Side-chain changes in a nanobody against a Pam3 gp18 domain protein

The target was the cyanophage baseplate Pam3 plug gp18 domain-containing protein.

Target sequence: MHLIPVDSAPYQEMTIAFKAHALRLTLRYNSLADYWALDVFDLKRERYTAQGQPLIVGTPILWRRPIDYCFILTDENGIGLDPVGGEDLGQRCLLYIADKAQITALV

Starting nanobody, numbered sequentially along the chain: QVQLVETGGGLVQPGGSLRLSCTASGFTFSDSLMNWVRQAPGKGLEWLSSIFSDGDYTTYADSVKGRFTISRDNAKNTLYLQMNSLQPDDTAVYFCARSSGFVVGEDFDYWGQGTQVTVSS

A model of the two together, with the target as the first chain:
Amino acid sequence: MHLIPVDSAPYQEMTIAFKAHALRLTLRYNSLADYWALDVFDLKRERYTAQGQPLIVGTPILWRRPIDYCFILTDENGIGLDPVGGEDLGQRCLLYIADKAQITALV
Amino acid sequence: QVQLVETGGGLVQPGGSLRLSCTASGFTFSDSLMNWVRQAPGKGLEWLSSIFSDGDYTTYADSVKGRFTISRDNAKNTLYLQMNSLQPDDTAVYFCARSSGFVVGEDFDYWGQGTQVTVSS
């Protein structure tokens, strides 16, 4: 797993190189609904893999999509609480990108 | 031991072109996200461009987009920067740098010694 260096800014955008993928990640805090959303844009294919994907703790994010990677969000307090505003994202909740094959091998 | 060696710098007139090379050794170049960074006199470091390990994706700072082209030859362990339409503001030491992580434009763990580019009449 590889840590994505997110912080608490309500809008963040970064480009990452993972395996053969060039991904533009956009994280947005929805203050009306109190959740964080993730957009994943595949720069090589010039299309979104996901838009508005809620960031949740516990279940690998995008697991059911036909791609070879997923995202994992942890709760460093160990309770399994999803991130909301304030300092949750990048502090209590850490976001990772992982190879699905590596995650499957661990189970 | 990781080594990055830049060559191809020099003096060029405004509007001119220059091609920089960076030869890499001591690591698997074909697996690495590679970058060009410059430092103008009296200024901080400015990231210019990144190229993905297989060469399939490149990205540029706005200041050089359309004028500079990053490329790589993985068989020769060499990174290139083609610089066109050079202006006096492009005068700087140009560095080849390896990314330590996977976020583009951030965190470089190995640097070359740099090559001087001077754009002057």

All structures and binding effects described here came from computation, and none was measured.

1. The first design put tryptophan in place of Tyr57, a residue in the binder's CDR2 loop that rested against Ala22 and Leu43 of the target. Our calculations indicated that the change was neutral toward complex formation. The larger ring kept both contacts and reached target Thr15 and Lys44, while binder Phe52 gained contact with target His21 and Lys44. The extra surface apparently added little to what tyrosine already supplied, and the starting nanobody remained the incumbent, the best design so far.

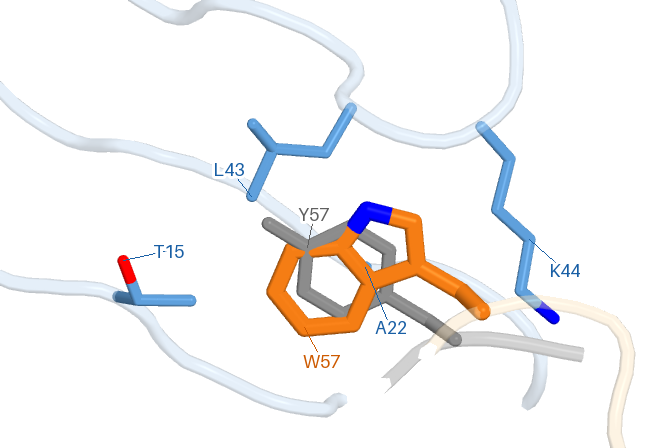
Tryptophan in place of binder Tyr57, with the old side chain in gray, the new one in orange, and target Thr15, Ala22, Leu43 and Lys44 in blue. Only one of the repeated predictions is pictured each time, with dashes for its possible hydrogen bonds; the text counts only contacts that most of the models share.

2. In CDR3, tryptophan was tried in place of Phe102, which touched target His2, Leu3, Ile4, Ile16, Phe18 and Ile97 and shared a backbone hydrogen bond with Ala17. This change was expected to lower affinity for the target. The new residue could not be placed reliably, so its contacts were unknown. The indole may have been too bulky for the site, and the incumbent was kept.

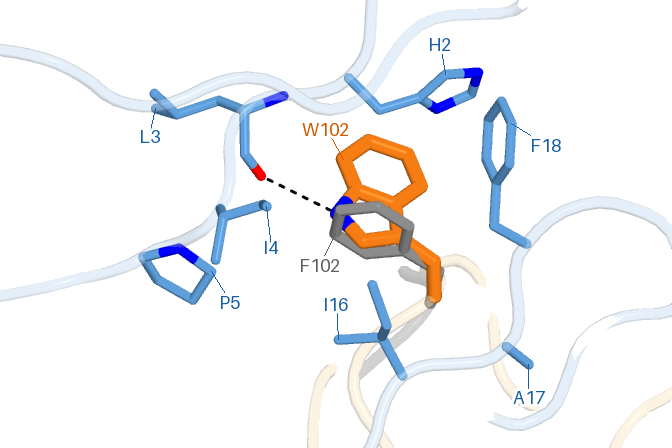
Tryptophan in place of binder Phe102, with target His2 through Pro5 and Ile16 through Phe18.

3. Tyrosine in place of Phe52 added a hydroxyl to a CDR2 ring that lay against target Ala17 and Ala22. Relative to the incumbent, the result was predicted to be a poorer binder, and it was set aside. Tyrosine kept those contacts, touched target His21 and formed a hydrogen bond to the backbone of target Ile16. Possibly that bond did not repay the cost of stripping water from the hydroxyl and accommodating a longer side chain.

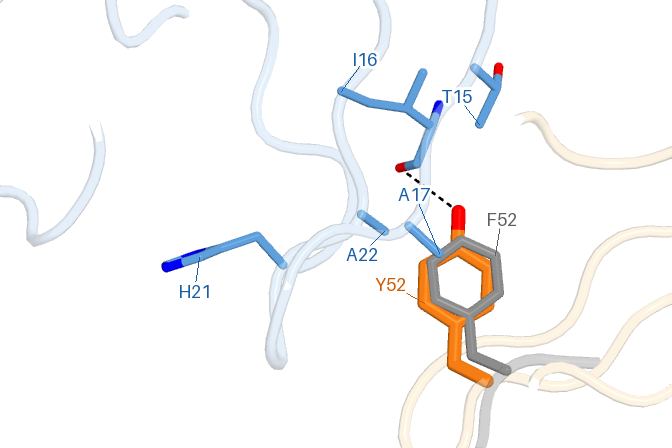
Tyrosine in place of binder Phe52, with target Thr15, Ile16, Ala17, His21 and Ala22.

4. Isoleucine in place of Phe52 exchanged the same ring, beside target Ala17 and Ala22, for a smaller branched group. In the model, this mutant bound more avidly than the incumbent, and it became the new incumbent. Ile52 touched target Ala22 and Lys44. Nearby, binder Leu33 met target Ala17, binder Asp54 met target Ala20, and binder Ser53 hydrogen-bonded to the backbone of target Lys19, although binder Phe102 lost target Leu3 and Ile4. Removing the ring probably let neighboring residues settle closer to the target.

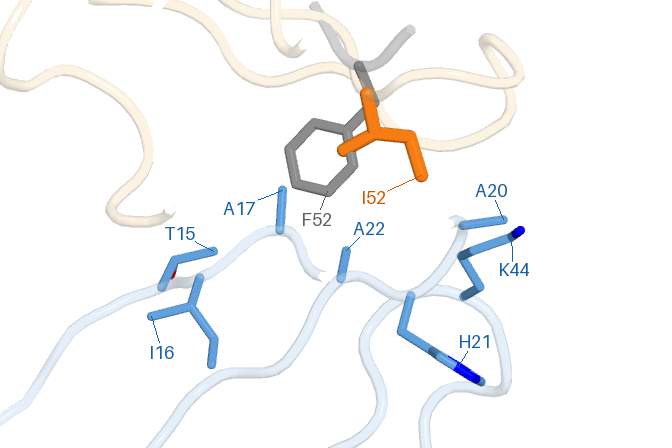
Isoleucine in place of binder Phe52, with target residues including Ala17, Ala20, Ala22 and Lys44.

5. The next design carried threonine in place of Asp54, a CDR2 residue that touched target Ala20 and formed a salt bridge with Lys44. The calculations indicated no appreciable effect on complex formation, so aspartate stayed. Threonine preserved the Ala20 contact but gave up the ion pair, and binder Tyr57 took over from Ile52 in touching target Lys44. The bridge seemed dispensable, as can happen when water competes for surface charges.

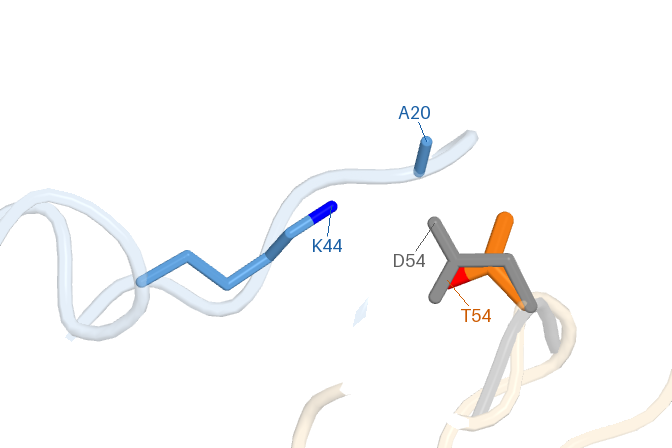
Threonine in place of binder Asp54, with target Ala20 and Lys44.

6. Glutamate in place of Asp56 lengthened an acidic CDR2 side chain that leaned on target Lys44. The change was expected to leave affinity intact. Glutamate touched the same lysine and found no new partner, which suggested that the extra methylene was accommodated without being useful. The incumbent stood.

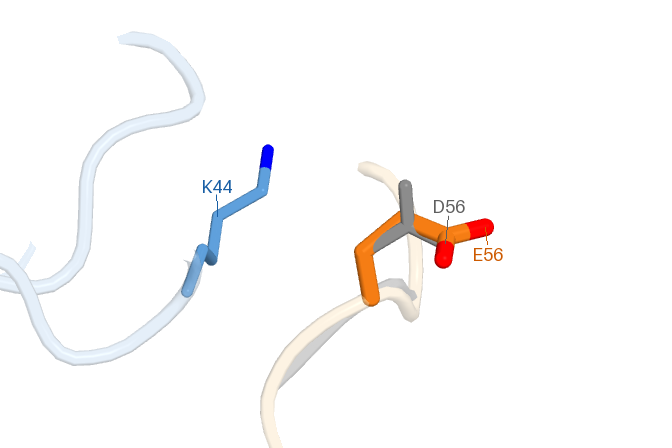
Glutamate in place of binder Asp56, with target Lys44.

7. Arginine was then put in place of Ser53, the CDR2 residue hydrogen-bonded to the backbone of target Lys19. Against the incumbent, this was predicted to make the nanobody a better binder. Arginine retained the bond and also packed against Lys19, while binder Phe102 regained target Leu3 and Ile4. With no salt bridge formed, the benefit plausibly came from packing by the long side chain. Arg53 was carried forward with Ile52.

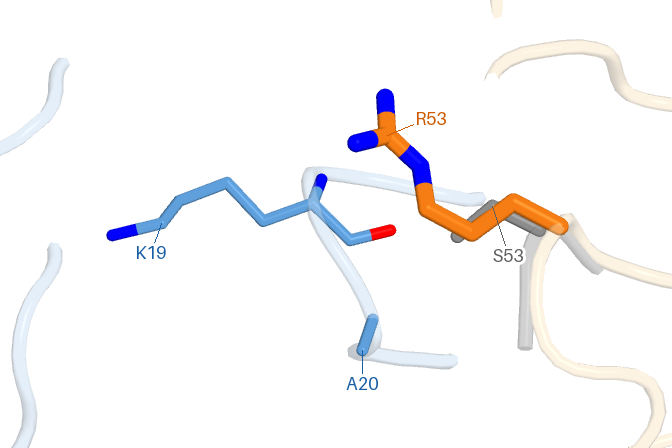
Arginine in place of binder Ser53, with target Lys19 and Ala20.

8. Isoleucine in place of Phe102 removed the CDR3 ring that contacted target His2, Leu3, Ile4, Ile16, Phe18 and Ile97. The mutant was predicted to bind more avidly than the incumbent, and Ile102 joined the retained changes. Isoleucine touched only target His2 and Ile16 and kept the backbone hydrogen bond to Ala17. The reduced contacts did not explain the gain, though a compact aliphatic group may have fitted beside the paired backbones with less strain.

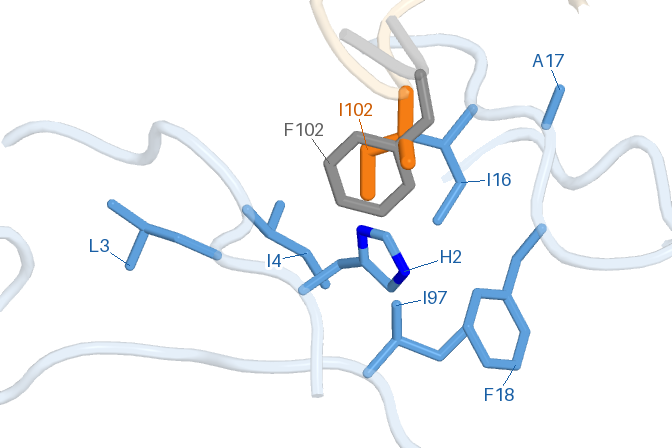
Isoleucine in place of binder Phe102, with target His2, Leu3, Ile4, Ile16, Ala17, Phe18 and Ile97.

9. Valine in place of Ile102 trimmed a carbon from the binder side chain that met target His2 and Ile16. Our calculations indicated that this neither favored nor disfavored the complex. Valine reproduced both contacts and the backbone bond to target Ala17, so the missing carbon appeared to contribute little. Isoleucine remained in the incumbent.

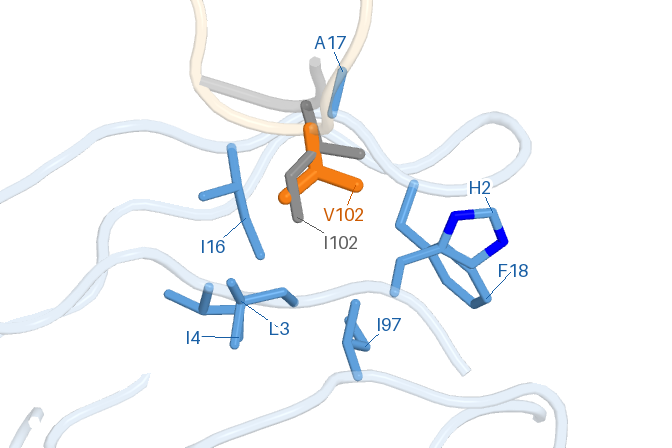
Valine in place of binder Ile102, with target residues including His2, Ile16 and Ala17.

10. In CDR1, phenylalanine was introduced in place of Leu33, which sat against target Ala17. Affinity was expected to fall as a result, and leucine was retained. The ring still touched only Ala17, while binder Ile102 picked up target Ile4. These contacts gave no clear cause for the loss, but a larger, rigid group could have crowded this part of the interface.

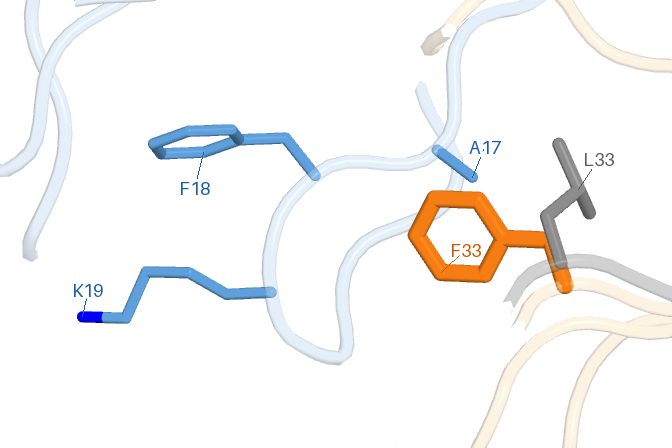
Phenylalanine in place of binder Leu33, with target Ala17, Phe18 and Lys19.

11. Methionine in place of Tyr57 substituted a flexible chain for the CDR2 ring lying on target Ala22 and Leu43. This design was predicted to be a far poorer binder than the incumbent and was discarded. Methionine reached both residues and target Lys44, but binder Ile52 lost its contact with target Ala22. Since tryptophan had been tolerated here, the position probably needed a broad aromatic face, perhaps to support the surrounding loop as well.

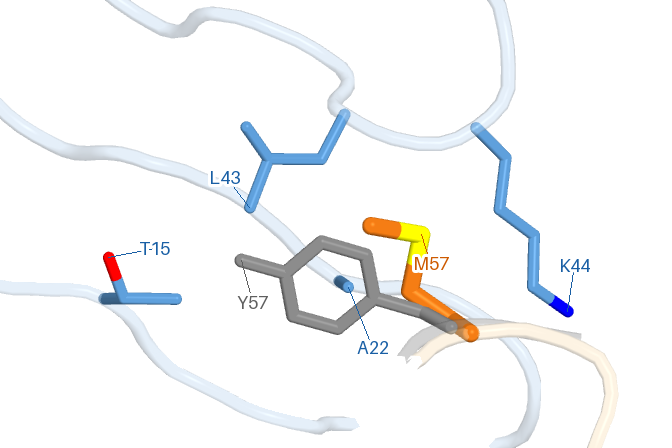
Methionine in place of binder Tyr57, with target Thr15, Ala22, Leu43 and Lys44.

12. Asparagine was tried in place of Val103, a CDR3 residue in contact with target Pro5. The mutant was computed to bind far less avidly than the incumbent, so valine stayed. Asparagine still touched Pro5, and binder Ile102 gained packing against target Ala17, but the amide made no hydrogen bond to the target. The likely penalty was that of setting an unsatisfied polar group against a nonpolar ring.

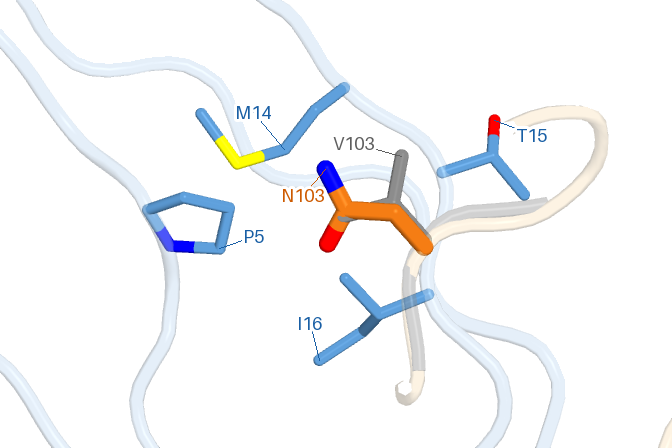
Asparagine in place of binder Val103, with target Pro5, Met14, Thr15 and Ile16.

13. Histidine in place of Ile102 brought a polar ring to the binder position beside target His2 and Ile16. The calculations indicated that it disfavored complex formation, and it was not adopted. Histidine kept the His2 contact and the backbone pairing, and added hydrogen bonds to target His2 and the Ala17 backbone, but it no longer touched Ile16. The new bonds apparently could not compensate for the lost hydrophobic packing.

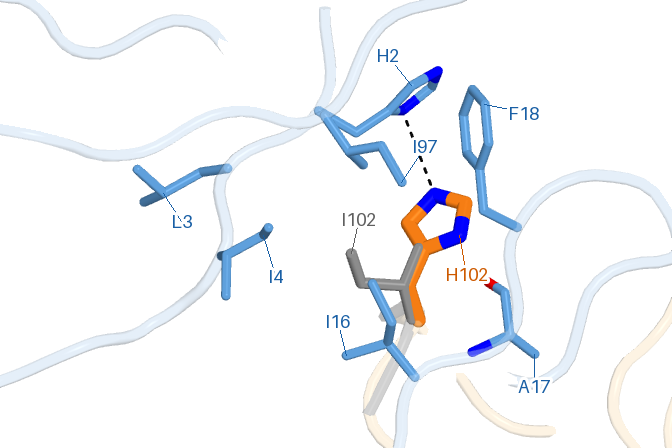
Histidine in place of binder Ile102, with target residues including His2, Ile16 and Ala17.

14. Proline was put in place of Val104, a CDR3 residue that lay against target Thr15 and Ile16 and shared a backbone hydrogen bond with Thr15. The change was expected to lower affinity sharply. Both packing contacts survived, but the hydrogen bond disappeared. Proline has no amide hydrogen to donate and restricts the main chain, so it most likely disrupted pairing with the target strand. The incumbent kept valine.

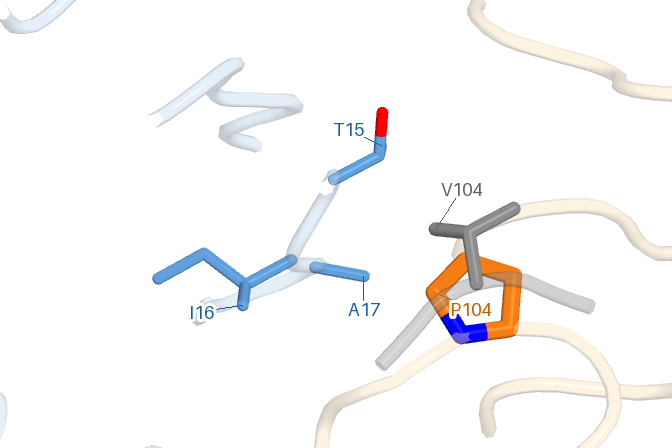
Proline in place of binder Val104, with target Thr15, Ile16 and Ala17.

15. Leucine in place of Ile102 moved the branch point of the binder side chain touching target His2 and Ile16. It was predicted to leave the nanobody about as good a binder as the incumbent, which was retained. Both contacts persisted, as did the backbone bond to target Ala17. Together with the valine result, this suggested that modest size and aliphatic character mattered more than exact shape.

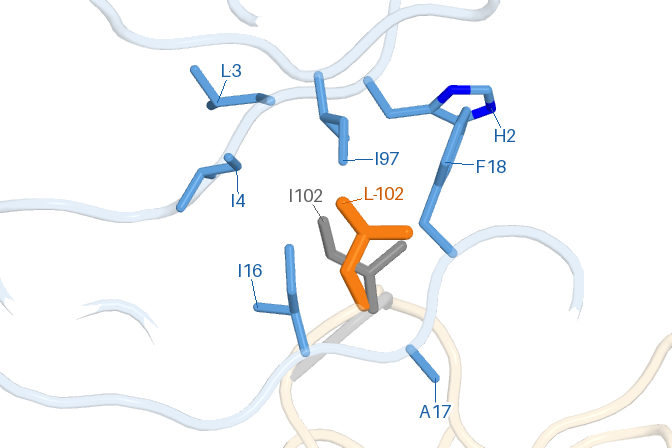
Leucine in place of binder Ile102, with target residues including His2, Ile16 and Ala17.

16. Phenylalanine in place of Ile52, which touched target Ala22, restored the original CDR2 residue in a binder now carrying Arg53 and Ile102. In the model, this mutant bound less avidly than the incumbent. The ring contacted target Ala17 and Ala22, but binder Leu33 lost Ala17 and binder Arg53 ceased to pack against target Lys19. This supported the inference that a ring here kept its neighbors from seating well, and Ile52 was kept.

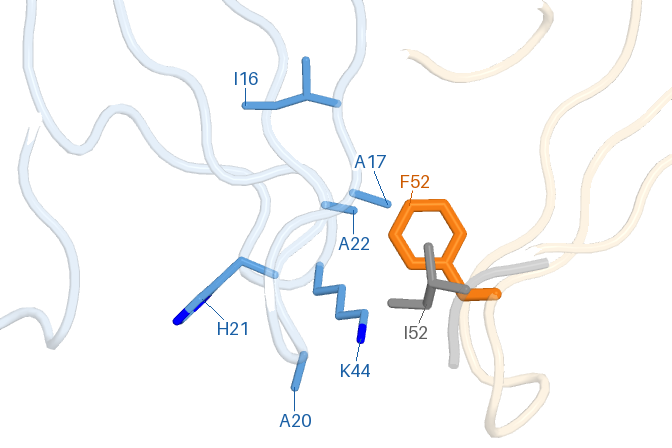
Phenylalanine in place of binder Ile52, with target Ile16, Ala17, Ala20, His21, Ala22 and Lys44.

17. Glutamate in place of Asp56 was examined again, this time in an incumbent whose aspartate both touched target Lys44 and formed a salt bridge with it. Our calculations indicated that the change was neutral toward complex formation. Glutamate kept the contact without the bridge, which implied that this ion pair also contributed little by itself. Aspartate stayed.

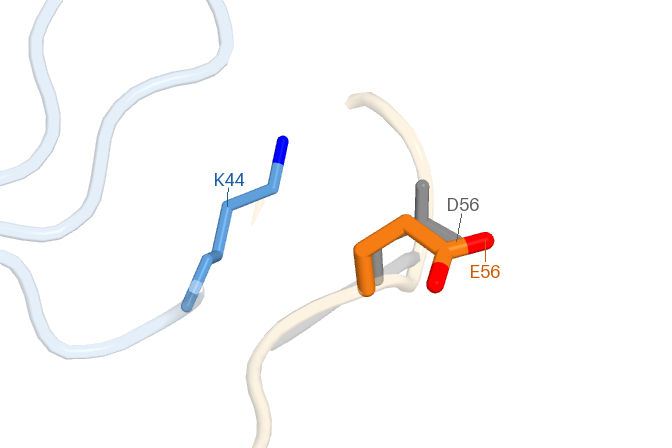
Glutamate in place of binder Asp56, shown with target Lys44.

18. Glycine in place of Leu33 deleted the CDR1 side chain resting on target Ala17. Affinity was expected to remain essentially the same, and the incumbent was unchanged. Glycine made no persistent contact with the target, while binder Val104 now reached Ala17. Either the leucine contact was worth little or the valine made up for it.

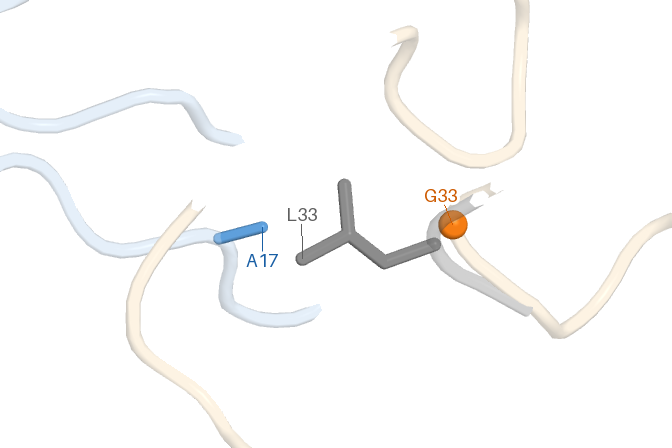
Glycine in place of binder Leu33, with target Ala17.

The best design overall carried isoleucine in place of Phe52, arginine in place of Ser53 and isoleucine in place of Phe102. It was predicted to bind far better than the starting nanobody, and its interface was modelled with confidence.

Final sequence: QVQLVETGGGLVQPGGSLRLSCTASGFTFSDSLMNWVRQAPGKGLEWLSSIIRDGDYTTYADSVKGRFTISRDNAKNTLYLQMNSLQPDDTAVYFCARSSGIVVGEDFDYWGQGTQVTVSS

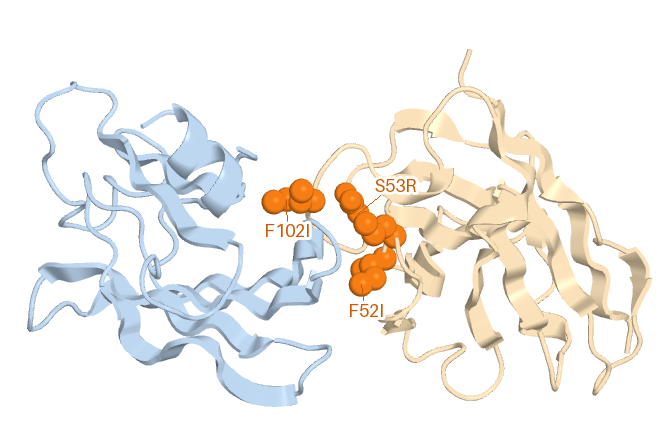
The whole final complex, with the target in pale blue, the binder in pale orange and the side chains that differ from the start as orange spheres.

Taken together, the predictions favored a binder whose CDR3 paired with the target strand, through backbone hydrogen bonds from binder position 102 to target Ala17 and from position 104 to target Thr15. Binder position 102 did best with isoleucine, valine or leucine against target His2 and Ile16, and worse with each ring tried. Valine suited binder positions 103 and 104, where a polar amide at the former or proline at the latter carried a large predicted cost.

In CDR2, the predictions favored compact isoleucine at position 52 beside target Ala22, arginine at 53 along target Lys19, and an aromatic residue at 57 over target Ala22 and Leu43. Either salt bridge from binder Asp54 or Asp56 to target Lys44 could be spared, although losing both was not tested. The choices to avoid in this region of the binder were flexible methionine at 57 and an aromatic ring at 52 or at CDR1 position 33. Added contacts and hydrogen bonds did not reliably improve predicted affinity, which appeared to depend more on intact backbone pairing and nonpolar groups of a suitable size.